Student: What are we starting with, and how does it sit?

Tutor: The target comes from a TIR domain-containing protein of the snail Biomphalaria glabrata. The structures and binding outcomes here are all computed, not measured.

Student: The target sequence is: MAYLVHRFRTAIEASLVRIFIKAFRPMKSSDYKTHVFIGYADDDVGFVRHILLRYLEEDLKISTFVHHRDLAPGYTDQQMFEAMRDSWRILLVITQRFLNNYNLSDIIMKYASHSVSPANEKRVVLLVQETQLYNIPDSLYDVLEDSRIIAISDLSAHLDYVQRQNL

And the starting 86-residue minibinder is: SREVNRKAAALFEAIGKARERLKSARGEEREEIKTEIFTLGRRLQRLLKKAGSEKALEIFMRSALRVPEMSDEEFDRFAREILAAN

Here is the predicted structure of the unmutated complex.
Amino acid sequence: MAYLVHRFRTAIEASLVRIFIKAFRPMKSSDYKTHVFIGYADDDVGFVRHILLRYLEEDLKISTFVHHRDLAPGYTDQQMFEAMRDSWRILLVITQRFLNNYNLSDIIMKYASHSVSPANEKRVVLLVQETQLYNIPDSLYDVLEDSRIIAISDLSAHLDYVQRQNL
Amino acid sequence: SREVNRKAAALFEAIGKARERLKSARGEEREEIKTEIFTLGRRLQRLLKKAGSEKALEIFMRSALRVPEMSDEEFDRFAREILAAN
């Protein structure tokens, strides 16, 4: 179990490092409050908390926004919009659960797809569960270069492991 | 239409060529080729959606994720079934 988690974490870190090194530039000091907004389904919080946050905040020293930590229960759509607006990058964890959550995920994906423009072509990154590669909505896929879409080949096994360790 | 089938066949030919390159590829090149297959598969998916080819799309969606790993016999059958259903 620990070996599988470490191995999966290492593969994700390598992919994220390449993407962030290529696209990572100092933010303009006045532009953004947070480096990365993380969009994810509630049931995927274990992966976010135990893998993404360790990698991004501890190893890379990148500030993140995570709604389970940074918003109180009962948060509004407006608070979610403001969090995304105030973030330099938007990272979406695309799982079957995320795509099936029409309320939360629809709001996040709609904002993310409209946030990509010629002035900000690199704003959105997708971490996609491999089984969902053909289920990315066209409105989101059509605005992203292929290099912004990262497949995670064993996300389901990793999510199950992390969930057992915390539930 | 005949145009849709010509475009689909061209995409299957490109996917087939990428699959051949995958057989001898290693390391990072394997991931690059799998990404190429995904991109071509996504174009095929859109083509079938735009054409209204519901049966062909169903066949595609059932097995598309396995395309890099299919045997050549499976891939040829997959392509023929989609083209025939379109």
């Amino acid at each position: 179990m620990a070996y599988l988690v470490h191995r999966f974490r290492t593969a994700i870190e390598a992919s994220l490092v390449r993407i962030f090194i290529k696209a990572f530039r100092p933010m303009k000091s006045s532009d953004y409050k947070t480096h990365v907004f993380i969009g994810y389904a509630d049931d995927d919080v274990g992966f976010v908390r135990h893998i993404l946050l360790r990698y991004l905040e501890e190893d890379l020293k990148i500030s993140t926004f995570v709604h389970h930590r940074d918003l109180a229960p009962g948060y509004t759509d407006q608070q979610m919009f403001e969090a995304m607006r105030d973030s330099w990058r938007i990272l979406l964890v695309i799982t079957q659960r995320f795509l099936n959550n029409y309320n939360l995920s629809d709001i996040i994906m709609k904002y993310a797809s409209h946030s990509v423009s010629p002035a900000n072509e690199k704003r959105v990154v997708l971490l996609v569960q491999e089984t969902q590669l053909y289920n990315i909505p066209d409105s989101l896929y059509d605005v992203l270069e292929d290099s912004r879409i990262i497949a995670i080949s064993d996300l389901s096994a990793h999510l199950d492991y992390v969930q057992r360790q915390n539930l | 239409s005949r145009e849709v089938n010509r475009k689909a066949a061209a995409l299957f030919e490109a996917i087939g060529k990428a699959r051949e390159r995958l057989k001898s590829a290693r390391g990072e090149e394997r991931e690059e080729i799998k990404t190429e297959i995904f991109t071509l598969g996504r174009r095929l998916q859109r083509l079938l959606k735009k054409a209204g080819s519901e049966k062909a799309l169903e066949i595609f969606m059932r097995s598309a994720l396995r395309v890099p790993e299919m045997s050549d016999e499976e891939f040829d059958r997959f392509a023929r079934e989609i083209l025939a259903a379109n």

Tutor: The binder's second and third helices meet a target loop and the helix after it. Binder residues F38, Q45, F60, M61, A64 and L65 surround target Y134 in that loop, while binder R42 and R46 form salt bridges with target D138 and D142.

Student: Does F to L at binder position 60 improve recognition of the target?

Tutor: No, predicted recognition worsens. F60, in the third helix, rests against target Y134. Leucine makes no lasting contact, and binder F38 trades target Y134 for E130. The smaller side chain probably cannot reach the tyrosine.

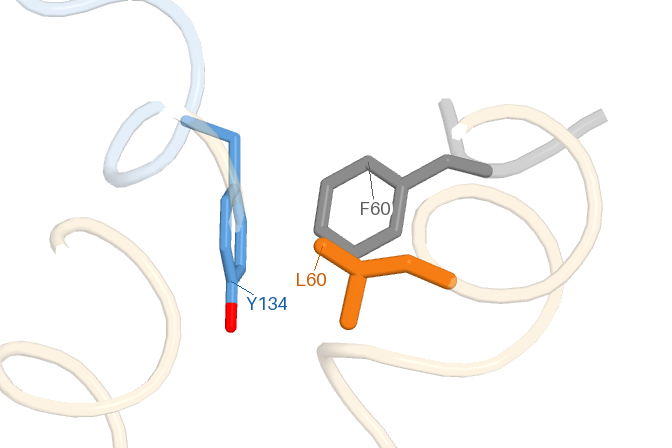
F to L at position 60 beside target Y134, with the old side chain gray, the new one orange and the target blue. Dashes in these pictures mark polar contacts in a single prediction; a bond that most other predictions lack is treated as absent in the text.

Student: Q to F at position 45: keep or toss?

Tutor: Toss; predicted binding is far worse. Q45, in the second helix, lies against target Y134 and hydrogen bonds to its backbone. Phenylalanine cannot supply that bond, which may be why the variant has no reliable placement.

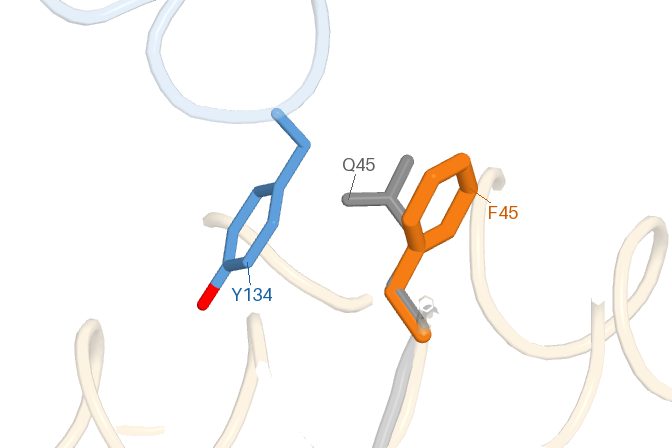
Q to F at position 45 near target Y134, with the variant overlaid on the earlier pose.

Student: Weaker or stronger with F to K at position 38?

Tutor: Much weaker, by prediction. F38, in the second helix, covers target L133 and Y134. With lysine, no convincing pose emerges. A flexible, charged side chain is probably a poor cover for that greasy patch.

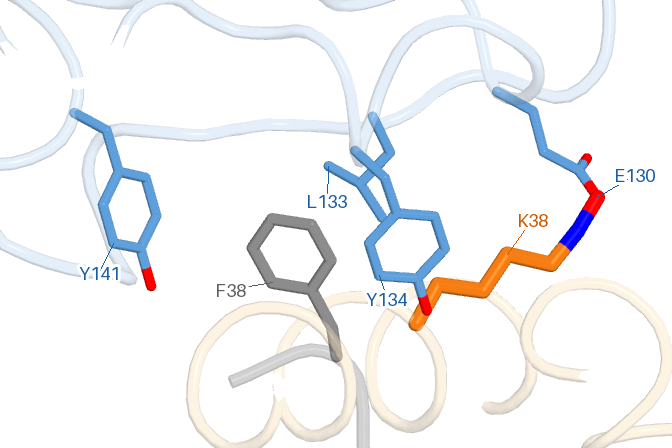
F to K at position 38, with target E130, L133, Y134 and Y141.

Student: What's the binding outcome of T to Q at position 35?

Tutor: A predicted improvement, so this variant becomes the best design so far. T35, in the second helix, has no steady partner. The longer glutamine reaches a target strand, hydrogen bonding to the backbone of I149 and A151 and leaning on I150. Binder E31 also gains a hydrogen bond to target S153, and binder R42 contacts target I149. The amide seems to anchor a wider interface.

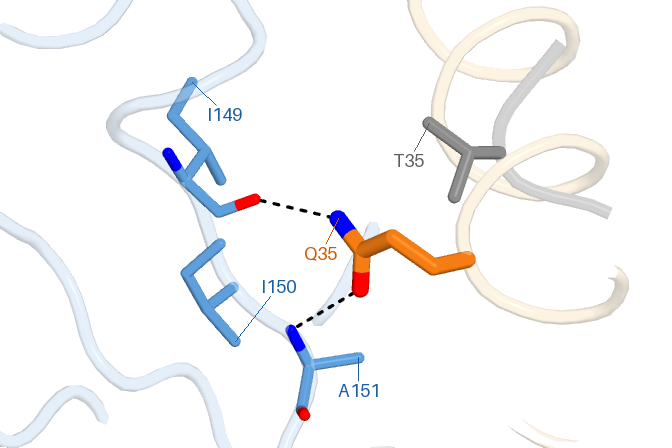
T to Q at position 35, with target I149, I150 and A151.

Student: Is binding gained or reduced with A to Y at position 64?

Tutor: Greatly reduced in the prediction, with no dependable pose. A64, in the third helix, sits against target Y134, likely leaving no room for a large ring.

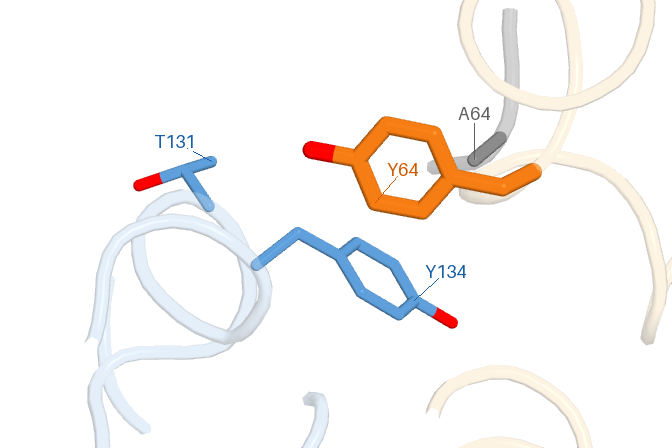
A to Y at position 64, with target T131 and Y134.

Student: Does Q to S at position 35 improve recognition?

Tutor: No, it is predicted to worsen. Serine loses glutamine's hold on the target strand, and binder R42 leaves target I149. Like threonine, serine is polar but apparently too short.

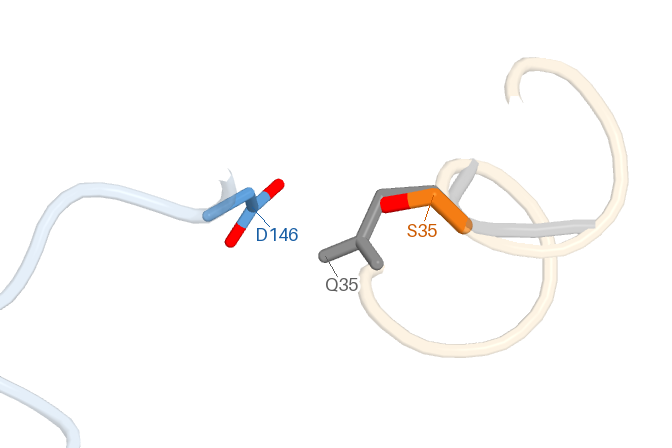
Q to S at position 35 with target D146, the old binder overlaid on the new pose.

Student: Keep or toss L to F at position 65?

Tutor: Toss; modelled binding worsens. L65, in the third helix, fits against target T131, L133 and Y134, whereas phenylalanine touches only T131. Binder E31 and Q35 also lose their bonds to target S153 and I149. The rigid ring may suit this loop's contours less well.

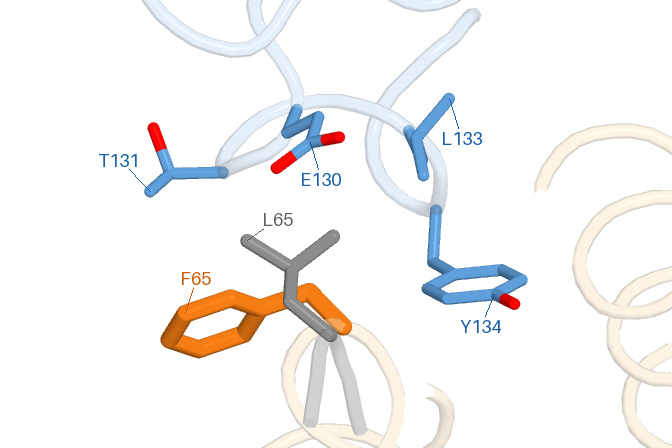
L to F at position 65, with target E130, T131, L133 and Y134.

Student: Weaker or stronger with M to Q at position 61?

Tutor: Neither; predicted binding is about the same. This third-helix position exchanges packing on target Y134 for a hydrogen bond to N135, while binder R42 loses target I149. Gain and loss may cancel, and we retain methionine.

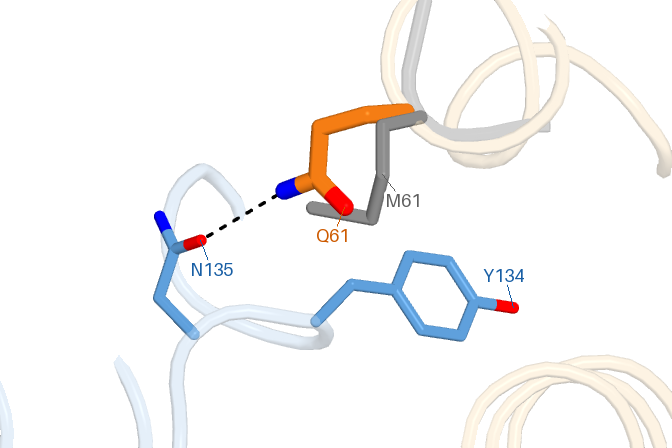
M to Q at position 61, with target Y134 and N135.

Student: What comes of E to N at position 31?

Tutor: A large predicted reduction, with no trustworthy pose. E31, in the second helix, hydrogen bonds to target S153, though it lies near the similarly negative D154. Asparagine removes that repulsion, but perhaps gives up needed reach or charge.

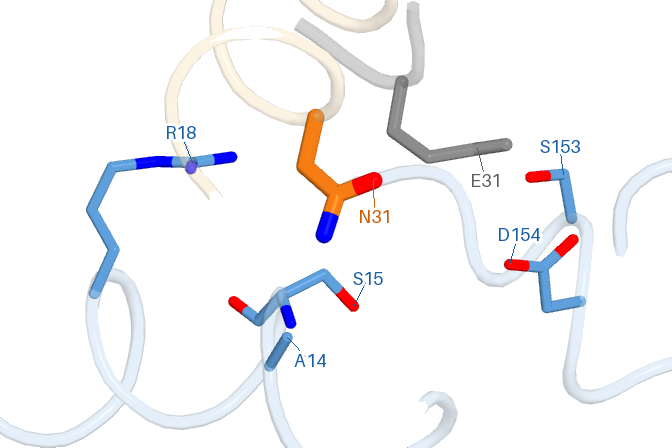
E to N at position 31, overlaid on the earlier pose, with target A14, S15, R18, S153 and D154.

Student: Is binding gained or reduced with R to L at position 46?

Tutor: Reduced, as modelled. R46, in the second helix, forms salt bridges with target D138 and D142 and rests on Y141. Leucine preserves only the Y141 contact, suggesting that this acidic helix favors a positive partner.

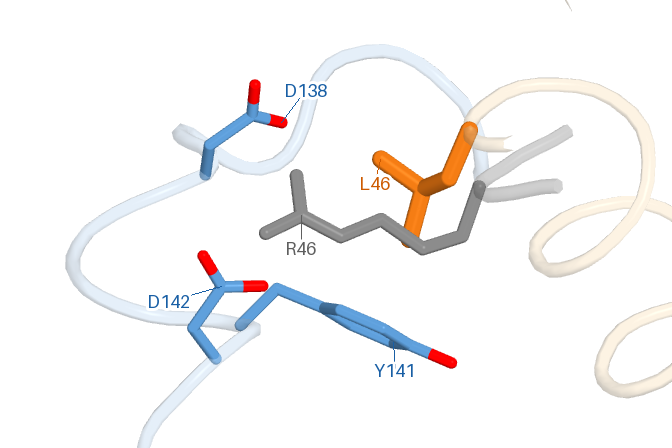
R to L at position 46, with target D138, Y141 and D142.

Student: Does E to Q at position 31 improve recognition?

Tutor: No, predicted recognition is far worse, and the placement is uncertain. Glutamine matches glutamate's length, so reach alone cannot account for both changes here. The charge seems to matter, perhaps by strengthening the bond to target S153, though the contacts leave that unsettled.

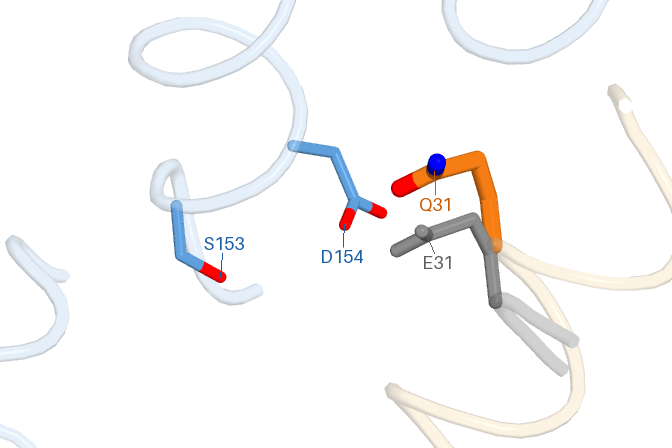
E to Q at position 31, with target S153 and D154.

Student: R to N at position 43: keep or toss?

Tutor: Toss; computed binding falls sharply. R43, in the second helix, forms a salt bridge with target D146, while asparagine finds no steady partner. The binder shifts, and its E28, E31 and Q35 lose links to target R18, S153 and A151, respectively. That bridge probably helps position the whole helix.

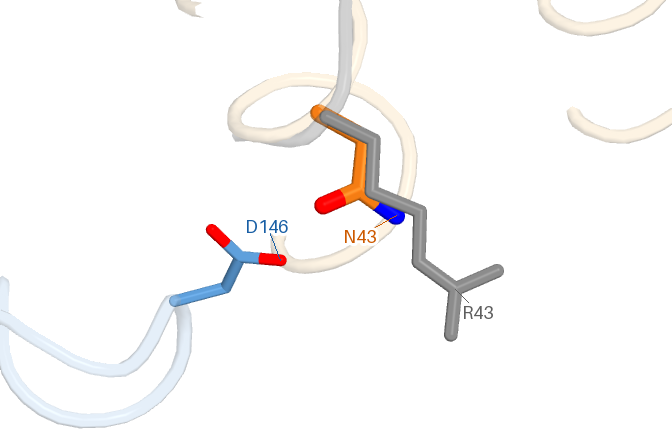
R to N at position 43 with target D146, the old binder overlaid on the new pose.

Student: Weaker or stronger with K to R at position 49?

Tutor: Weaker, in the prediction. Both side chains bridge from the second helix to target D138. Binder Q35 loses its bond to target I149, but the contacts don't clearly explain the decline.

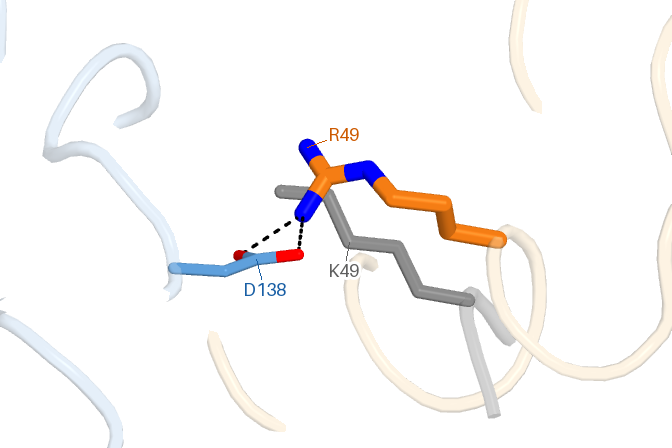
K to R at position 49, with target D138.

Student: What's the outcome of F to Y at position 38?

Tutor: An improvement in predicted binding, making this the best design so far. Tyrosine keeps phenylalanine's contact with target L133, adds packing on A151 and hydrogen bonds to E130. Binder R46 gains packing on target D138, although binder Q35 loses its bond to target I149. Unlike lysine, tyrosine likely suits both the greasy patch and its polar rim.

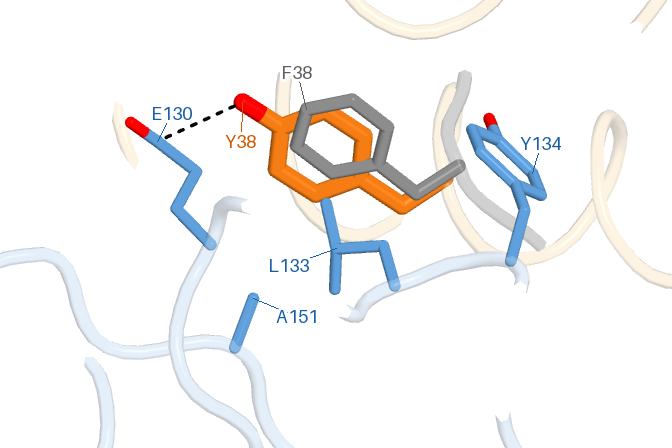
F to Y at position 38, with target E130, L133, Y134 and A151.

Student: Is binding gained or reduced with Q to W at position 45?

Tutor: Predicted binding is greatly reduced. Tryptophan still touches target Y134 but loses the hydrogen bond to its backbone. Together with the phenylalanine result, this suggests that aromatic bulk cannot replace a well-placed amide.

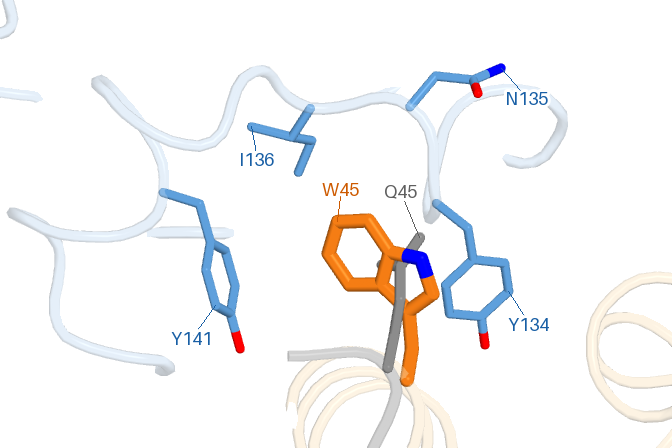
Q to W at position 45, with target Y134, N135, I136 and Y141.

Student: Does R to H at position 42 improve recognition?

Tutor: No, it is predicted to be far worse. R42, in the second helix, lies against target Y134, Y141 and I149. Histidine keeps those contacts and adds hydrogen bonds to L133 and Y141. Binder R46 gains a bond to target Y141's backbone but loses its salt bridge and packing with D138. Losing that bridge and arginine's charge may outweigh the additions.

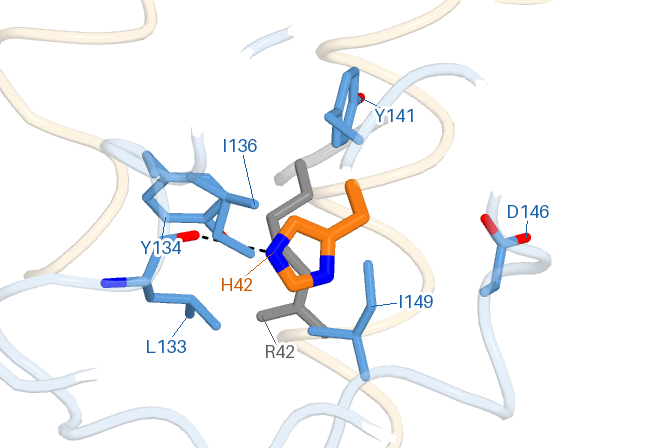
R to H at position 42, with target L133, Y134, I136, Y141, D146 and I149.

Student: Which design is best overall?

Tutor: The one carrying T to Q at position 35 and F to Y at position 38. Its predicted binding is far better than the starting design's, with a confidently modelled interface.

Its sequence is: SREVNRKAAALFEAIGKARERLKSARGEEREEIKQEIYTLGRRLQRLLKKAGSEKALEIFMRSALRVPEMSDEEFDRFAREILAAN

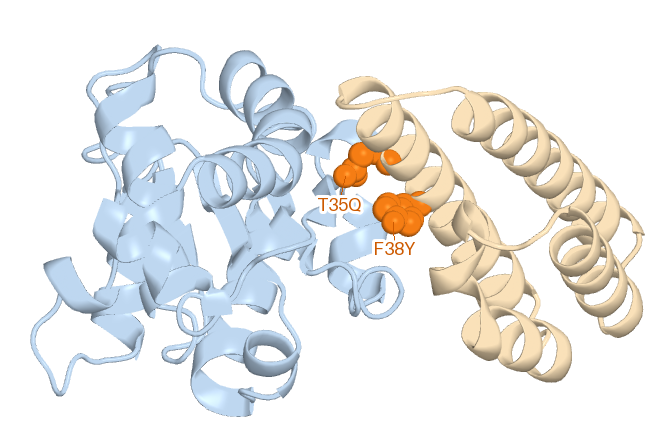
The final complex, with the target pale blue, the binder pale orange and the changed side chains as orange spheres.

Student: So what does this target want from a binder?

Tutor: Around the target's Y134 loop, the predictions favor a close fit: aromatic F60, small A64, aliphatic L65 and the backbone-bonding amide of Q45, with methionine or glutamine at 61. They favor Y38 for reaching target L133 and E130, and Q35 for reaching the strand at A151. Along the acidic stretch of target D138, D142 and D146, they favor binder R42, R43, R46 and K49. Binder E28 and E32 pair with target R18, and glutamate remains preferred at 31, although it has no steady contact in the final model.

They disfavor rings at 45, 64 and 65, shorter side chains at 35 and 60, lysine at 38, arginine at 49, and removing the charge at 31, 42, 43 or 46.